# Antibody Fv Design Against the UPF0386 Protein HNE_3437

Target, UPF0386 protein HNE_3437 from Hyphomonas neptunium: MDISRAEQRILHLLAQGGRIDLVRDEAGKLTDAHCYSRDGWRYTGLDMALFRKLKRRRTIASERGQPYRITRRGLQLVRSQPDNC

Starting Fv, numbered sequentially along VH and along VL: VH: QVQLQQSGTELMRPGASVKISCKAFGYTFTSYGMNWMKQRPGQGLDWIGYIYVGNDFTTNNRKFKGKATLTVDRSSSTAYMELSSLTSEDSAVYYCARGFTDTSPLDYWGQGTLVTVSA VL: DIVLTQSPTYLAVSLGQRATISCRASESVIIFDKNALHWYQQKPGQPPKLLIYRASNLASGIPARFSGSGSRTDFTLTINPVETDDVATYYCQQSVFFKSTFGSGTKLEIK

Backbone model:
């Protein structure tokens, strides 16, 4: 499975204990996703298109709708890319 | 009180493999990553790779693809680096150093392990 | 990969004078609004020792005559005044996204 550099950067942060939190509007529509490092700093390189792509590829998941964390599939995918950035 | 203690000098033949240890003291081993560096005589520092002790996730320098394998043993608070298919180009001092996050420095270093591969 | 270029390669400075070492990155080393750029001192037969972290923060136990400055791509290590104990090789290192690279080093000598 090919992953983009942008996907790889997000998955790297999540692999090291990071998370993604979701933002919804008052109608319950998902409007934003915020990526945080293990120590709580926000990475601004995540947008909704990238979030949906990571979710569709089953590289991230949540137990109760949020936070999203890296899955075993995500960890295996990043590990199969030894020259990751 | 933080300390990294590396295994001793290795004298090796070409084609062999060597496993260097780095034992951690004085901190929560699983909360940090361990980095490995190579330094040839009279030359600068090459970063080999990184392992996050919390979940065994690794990131390697492409230059060392297939050369270095990083592992940890949490029960003994020890990180390992295995170098395979040794050549004279692998003769160097190898260092371990801990890191917290990607904004953090390599704050404590091991004493270094000399590996010499006879031509 | 982010390439770090140090200059000069060799630096000879009189005792009591100022030494200035440059590190330039091929792309920005800012992540989380912090400069992920660090400086180390290495004497022969010893591992590197941390001097400055995140561009300008003095590490514990390091004399105040060491200082760091710069941002994004251009960084400077300053030693003022230079003492005999400072004869060593100095390296910059970046840590962005856990994939480190080092500068090629600057060897400081007393003239």
């Amino acid at each position: 499975m090919d992953i983009s550099r942008a996907e790889q950067r997000i998955l790297h942060l999540l692999a090291q204990g990071g998370r993604i939190d979701l933002v919804r509007d008052e109608a319950g529509k998902l409007t934003d996703a915020h990526c945080y490092s293990r120590d709580g700093w926000r990475y601004t390189g995540l947008d909704m298109a990238l979030f949906r792509k990571l979710k569709r590829r089953r590289t991230i998941a949540s137990e109760r709708g949020q936070p999203y964390r890296i899955t075993r599939r995500g960890l295996q995918l990043v590990r199969s890319q030894p020259d990751n950035c | 009180q933080v300390q990294l203690q590396q295994s001793g000098t290795e004298l090796m033949r070409p084609g062999a493999s060597v496993k260097i240890s780095c034992k951690a003291f004085g901190y929560t081993f699983t909360s940090y990553g361990m980095n490995w560096m190579k330094q040839r005589p009279g030359q600068g520092l090459d970063w080999i790779g990184y392992i996050y002790v919390g979940n065994d996730f690794t990131t390697n320098n492409r230059k060392f693809k297939g050369k270095a394998t990083l592992t940890v043993d949490r029960s003994s608070s020890t990180a390992y680096m295995e170098l395979s298919s040794l050549t004279s180009e692998d003769s160097a001092v190898y260092y371990c150093a801990r890191g917290f996050t990607d904004t953090s420095p390599l704050d404590y270093w091991g004493q270094g392990t000399l590996v010499t591969v006879s031509a | 990969d982010i390439v770090l270029t140090q200059s000069p390669t060799y630096l000879a400075v009189s005792l009591g004078q100022r030494a200035t070492i440059s590190c330039r990155a091929s792309e920005s080393v800012i992540i989380f609004d912090k400069n992920a750029l660090h400086w180390y001192q290495q004497k022969p037969g010893q591992p590197p020792k941390l001097l400055i972290y995140r561009a300008s923060n003095l590490a514990s136990g390091i004399p105040a005559r060491f200082s760091g400055s710069g941002s994004r791509t251009d960084f400077t290590l300053t030693i003022n005044p230079v003492e005999t104990d400072d004869v060593a090789t100095y390296y910059c290192q970046q840590s962005v996204f856990f994939k480190s690279t080092f500068g090629s080093g600057t060897k400081l000598e007393i003239k």

All structures and binding outcomes here were computed, and none has been tested by experiment.

## CDR-L1 and CDR-H2

In trial 1, VH N55W + VL F32L was predicted to weaken binding relative to the starting design, which served as the template. VH Asn55 had hydrogen-bonded to the backbone of target Ala15, while VL Phe32 lay against target Leu13, Ser37, Trp41, Arg42 and Tyr43. The variant could not be placed on the target with confidence. Tryptophan may have been too bulky for the first site, or leucine too small for the second, but the paired edits could not be judged separately.

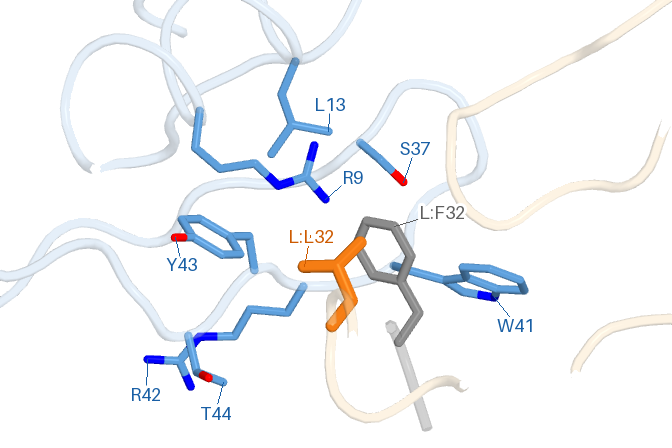
VL F32L near target Leu13, Trp41 and Tyr43, with the old side chain in gray, the new one in orange and target residues in blue. Throughout, dashed lines are the polar contacts of just the one model drawn; a bond that most other predictions lack is treated as absent in the text.

For the VH D56R + VL F32Q variant of trial 2, binding was expected to be weaker than the template's. VH Asp56 had formed a backbone hydrogen bond to target Arg79, so arginine risked bringing like charges together. Glutamine at VL 32 offered a polar amide to a patch rich in aromatic and aliphatic surface. No reliable pose emerged, and either edit could have been responsible.

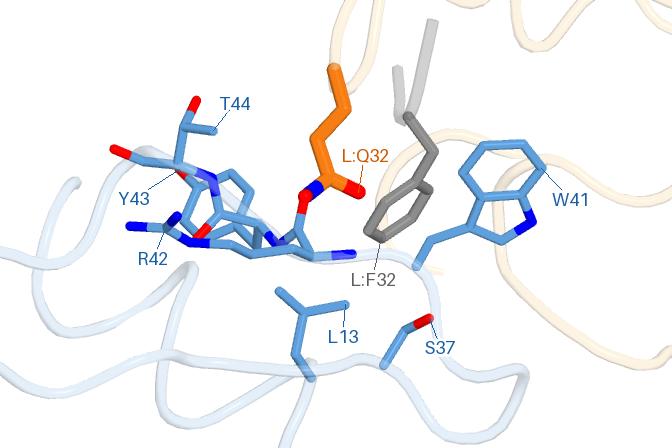
VL F32Q beside target Leu13, Trp41, Arg42 and Tyr43.

When VL K34M was introduced in trial 3, predicted binding declined. VL Lys34 had rested against target Trp41, whereas the methionine variant had no dependable placement. Methionine is similar in length but uncharged, which suggested that the lysine's positive charge mattered, perhaps through attraction to the indole ring.

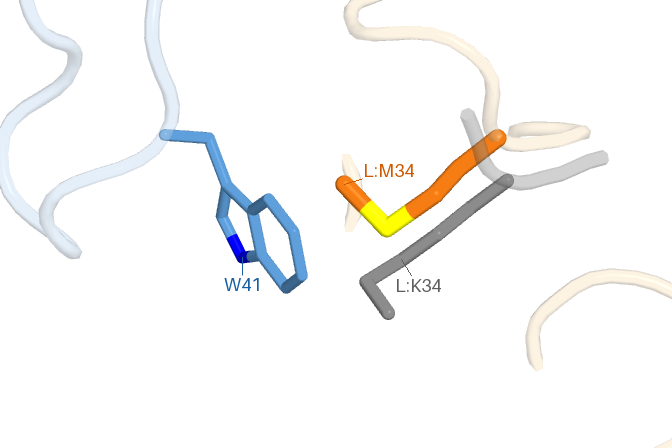
VL K34M next to target Trp41.

For VL F32D, in trial 4, the model expected binding to fall. The complex again became uncertain, and this time the edit stood alone. Although target Arg42 offered a possible charge partner, aspartate is short and costly to remove from water, so it probably could not replace a ring packed among target Leu13, Trp41 and Tyr43. The value of that ring would also fit the leucine and glutamine results.

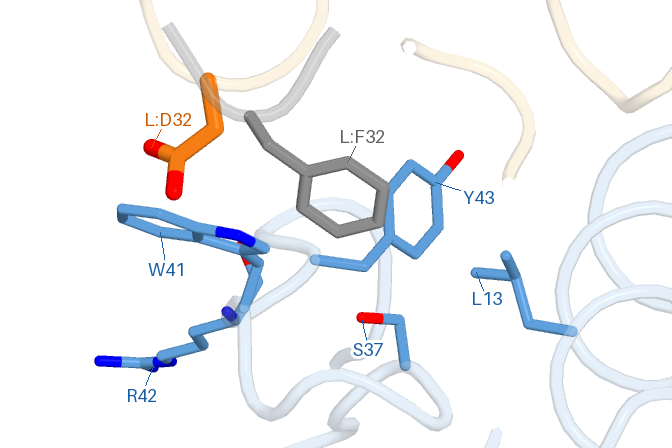
VL F32D, overlaid on the template's pose, with target Leu13, Ser37, Trp41, Arg42 and Tyr43.

## CDR-H2 and CDR-H3

Trial 5 combined VH F57M + F100L, which appeared to weaken binding in the prediction. VH Phe57 had covered target His12, Ala15, Gln16, Val78 and Arg79, and VH Phe100 had hydrogen-bonded through its backbone to target Arg38. Both replacements kept hydrophobic character but gave up a flat, rigid ring. With no trustworthy pose for the variant, the loss could not be assigned to either position.

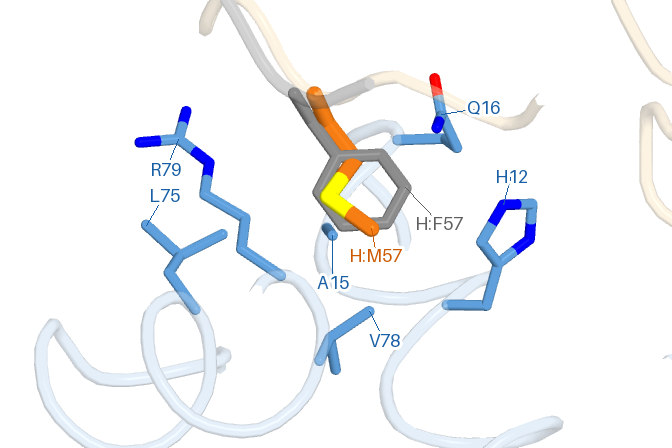
VH F57M among target His12, Ala15, Gln16, Val78 and Arg79.

For the VH D56G variant of trial 6, binding was expected to be on par with the template's. The backbone hydrogen bond from VH Asp56 to target Arg79 gave way to only a glancing contact from glycine. Neither that bond nor the acidic side chain seemed essential, despite the nearby positive charge. The starting design remained the template.

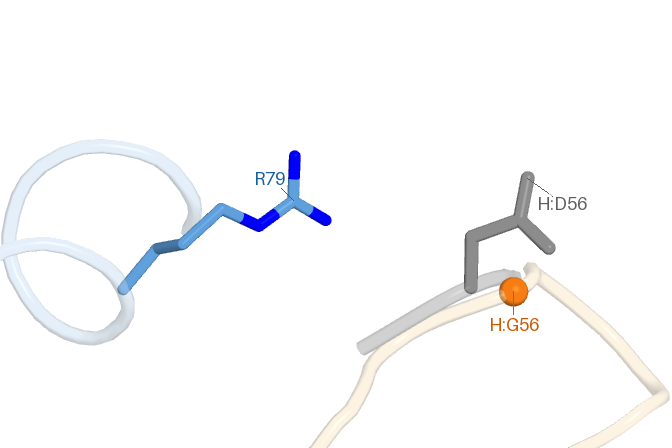
VH D56G beside target Arg79.

## CDR-L3

With VL F98L in trial 7, modelled binding improved. VL Phe98 had packed against target Gln16, and leucine kept that contact while also reaching target His12.

The interface shifted elsewhere too. VH Asn55 met target Leu75, VH Thr101 met target Arg38, and the backbone of VH Asp102 hydrogen-bonded to target Gln16. Meanwhile, VH Tyr50 and VH Phe57 lost their contacts with that glutamine. In this setting, the smaller side chain may have let the loops settle differently around the target helix. The variant became the template.

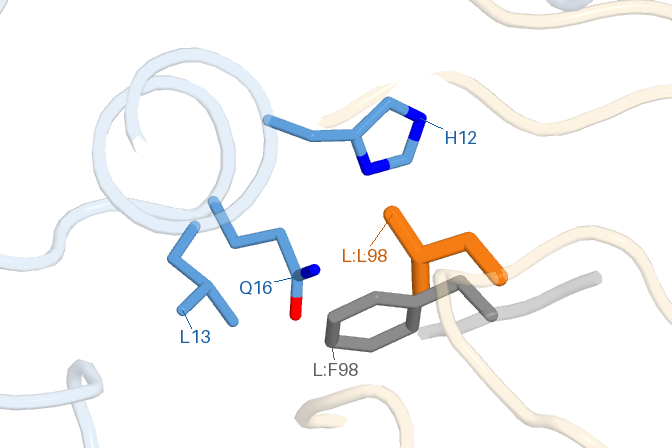
VL F98L against target His12, Leu13 and Gln16.

## CDR-H2 and its neighbors on the target helices

For VH T58Y, in trial 8, the model expected binding to hold. In the new template, VH Thr58 hydrogen-bonded to target Arg79 and, through its backbone, to target Asn84. Tyrosine gave up these bonds and packed against Arg79, as did the adjacent VH Phe57. The added packing plausibly offset the lost polar contacts, and the edit was not kept.

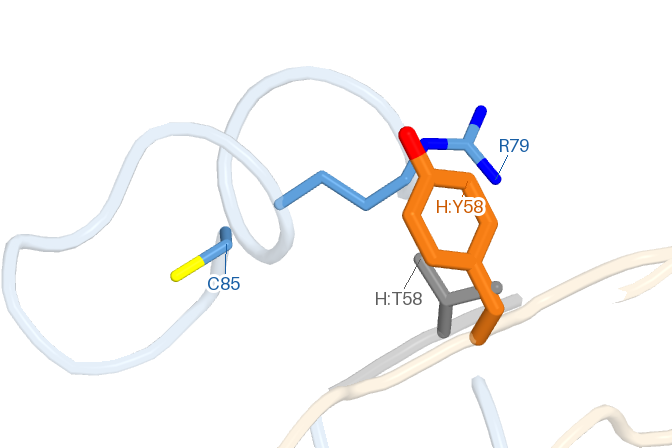
VH T58Y near target Arg79 and Cys85.

Trial 9, VH Y52W + F57Y, left predicted binding essentially unchanged. VH Tyr52 had packed on target Gln16, Gly17 and Arg38 and hydrogen-bonded to Arg38; tryptophan retained only the packing on Gln16 and Arg38. At VH 57, tyrosine kept phenylalanine's contacts with target His12, Ala15 and Val78, lost Leu75, and added a hydrogen bond to His12.

Other contacts were traded as well. VH Tyr50 and VH Asp102 gained hydrogen bonds to target Gln16 and His12, respectively, while the backbone bonds from VH Ser31 to target Arg38 and from VH Asp102 to target Gln16 disappeared. These alternative aromatic residues seemed tolerable as a pair, but the template stayed as it was.

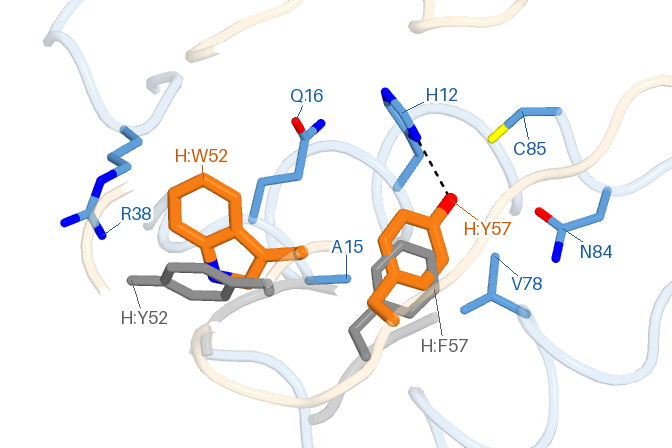
VH Y52W + F57Y with target His12, Ala15, Gln16, Arg38 and Val78.

For the VH Y52A + VL K34W variant of trial 10, binding was expected to be far weaker than the template's. Alanine removed the ring and hydroxyl that had engaged target Gln16, Gly17 and Arg38, while tryptophan put a bulky, neutral group where lysine had met target Trp41. The model found no convincing pose. Disturbing separate parts of the interface at once may explain the size of the loss, though each edit's share was unknown.

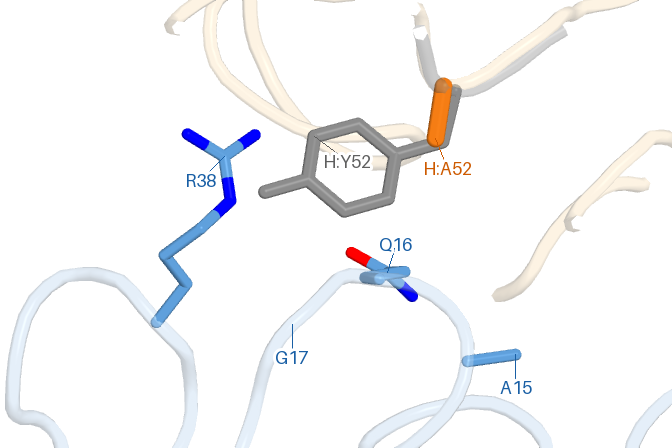
VH Y52A, superimposed on the template's pose, near target Ala15, Gln16, Gly17 and Arg38.

When VH F57V was made in trial 11, computed binding declined. The template's VH Phe57 spanned target His12, Ala15, Leu75 and Val78, bridging helical segments that are distant in sequence. The valine variant could not be docked reliably, and its short, branched side chain probably could not cover the same ground.

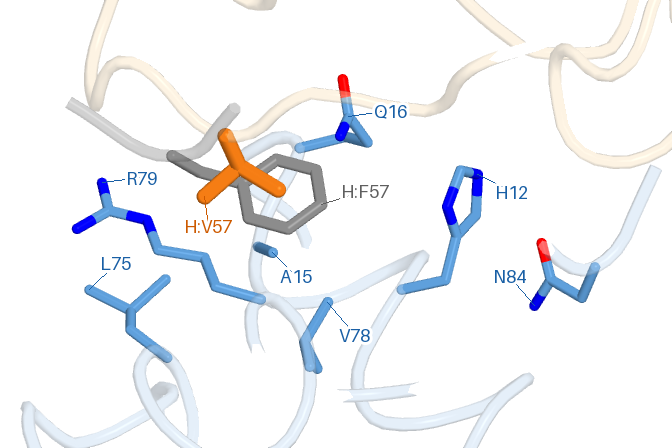
VH F57V facing target His12, Ala15, Leu75 and Val78.

For VH F57L, in trial 12, the model expected binding to fall. Leucine reaches farther than valine, yet it too left the pose unresolved. Hydrophobicity alone therefore seemed insufficient for this patch. Valine, leucine and, in a paired edit, methionine all accompanied predicted losses, whereas the tyrosine variant held level, pointing to a preference for an aromatic ring.

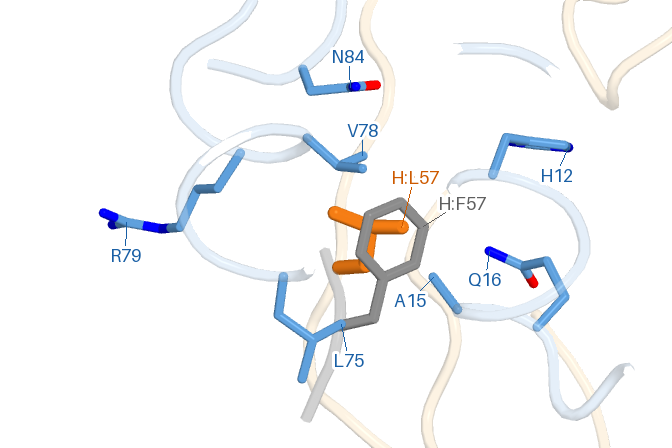
VH F57L alongside target His12, Ala15, Leu75 and Val78.

## CDR-H2, CDR-H3 and the target's C-terminal tail

In trial 13, VH N55T + T59S was predicted to weaken binding. Threonine at VH 55 preserved asparagine's hydrogen bond to the backbone of target Ala15 and its packing on target Leu75, and added a backbone bond to target Arg79. Serine at VH 59 only grazed target Asn84, to which threonine had hydrogen-bonded. The backbone bond from VH Asp102 to target Gln16 also vanished. These losses may have outweighed the gain, although neither edit was tested alone.

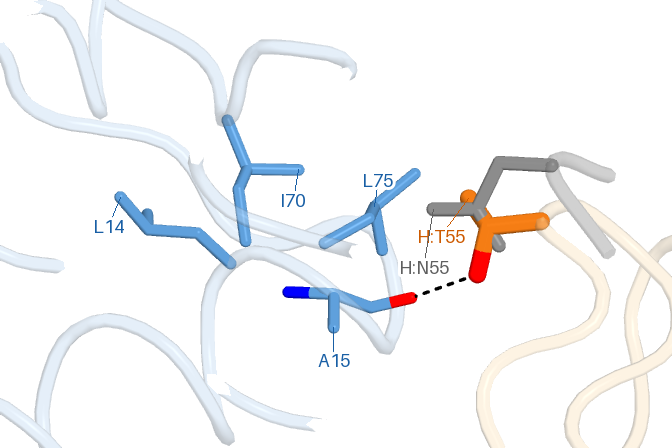
VH N55T near target Ala15 and Leu75.

For the VH T59Q + D102L variant of trial 14, binding was expected to be far stronger than the template's. VH Thr59 had hydrogen-bonded to target Asn84. The longer glutamine packed against that residue and hydrogen-bonded to both target His12 and the backbone of target Asp83, linking the helix to the tail. At VH 102, leucine lost aspartate's side-chain hydrogen bond to target Gln16 but kept the backbone bond and the packing.

VH Tyr50 and VH Phe57 regained contact with target Gln16, and VL Arg54 met target Trp41. In exchange, VH Asn55 left target Leu75, and VH Thr101 and Thr103 let go of target Asp39. Glutamine's reach and the removal of a charge from the interface were both plausible sources of the gain, but their effects were not separated. Both edits entered the template.

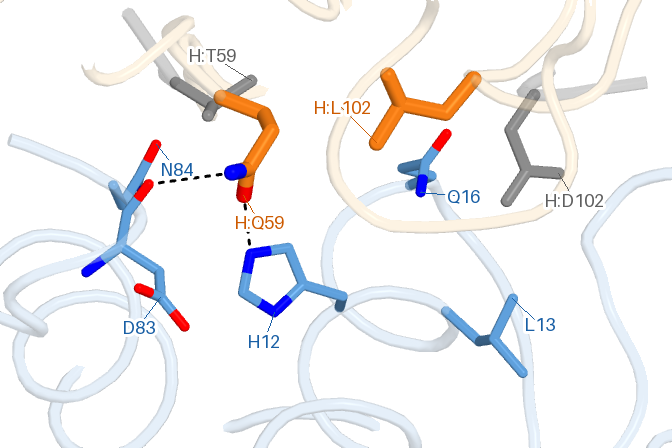
VH T59Q + D102L with target His12, Leu13, Gln16, Asp83 and Asn84.

## CDR-L3 and the N-terminal helix

When VL L98F was introduced in trial 15, predicted binding improved. VL Leu98 had by then been touching only target His12, whereas phenylalanine lay along target Arg5, Gln8, Arg9 and His12. This reversed the edit of trial 7, yet the ring did not return to its original partner, target Gln16. The intervening VH edits had presumably changed how the Fv sat, giving the larger side chain a broader surface to cover. The edit was kept.

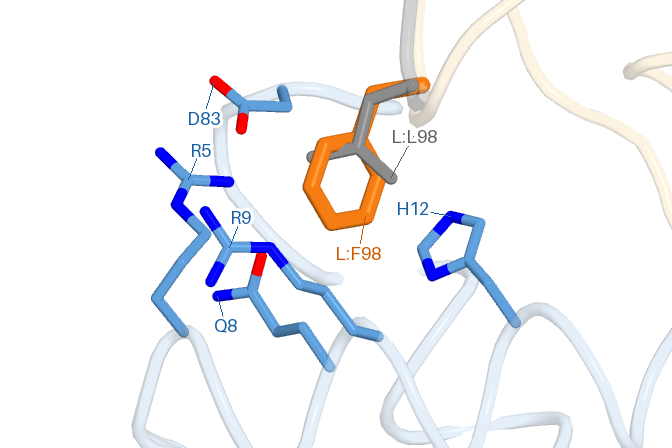
VL L98F along target Arg5, Gln8, Arg9 and His12.

## The complete interface

The best design overall was that of trial 15: VH: QVQLQQSGTELMRPGASVKISCKAFGYTFTSYGMNWMKQRPGQGLDWIGYIYVGNDFTQNNRKFKGKATLTVDRSSSTAYMELSSLTSEDSAVYYCARGFTLTSPLDYWGQGTLVTVSA VL: DIVLTQSPTYLAVSLGQRATISCRASESVIIFDKNALHWYQQKPGQPPKLLIYRASNLASGIPARFSGSGSRTDFTLTINPVETDDVATYYCQQSVFFKSTFGSGTKLEIK

It differed from the start only by VH T59Q + D102L, and it had a confidently modelled interface with far stronger predicted binding. Its framework also took part, with VH Asn60 hydrogen-bonding to target Asn84 and VH Lys65 resting on target Cys85.

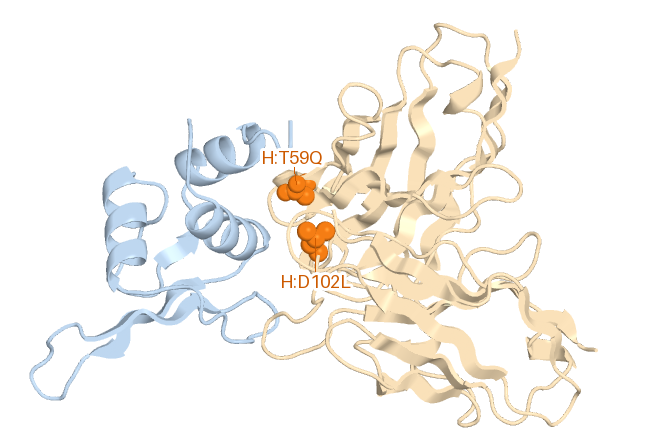
The final complex, with the target in pale blue, the Fv in pale orange and side chains that differ from the start as orange spheres.

## What the target wants from a binder

The predictions favored aromatic rings on the target's broad patches: VL Phe32 against Leu13, Trp41 and Tyr43, and VH Phe57 across His12, Ala15, Leu75 and Val78. They also supported keeping VL Lys34 beside target Trp41 and, less directly, an aromatic residue at VH 52 against target Gln16 and Arg38.

The largest predicted gain came from pairing a long, neutral hydrogen-bonding side chain at VH 59, between target His12 and the tail, with leucine at VH 102, whose backbone held target Gln16. VL 98 depended on context, favoring leucine before those edits and phenylalanine afterward. VH 56 tolerated glycine, and VH 58 tolerated tyrosine.

The predictions argued against aliphatic residues at VH 57, aspartate at VL 32 and methionine at VL 34. Paired edits also cast doubt on other nonaromatic residues at VL 32 and on stripping the ring from VH 52.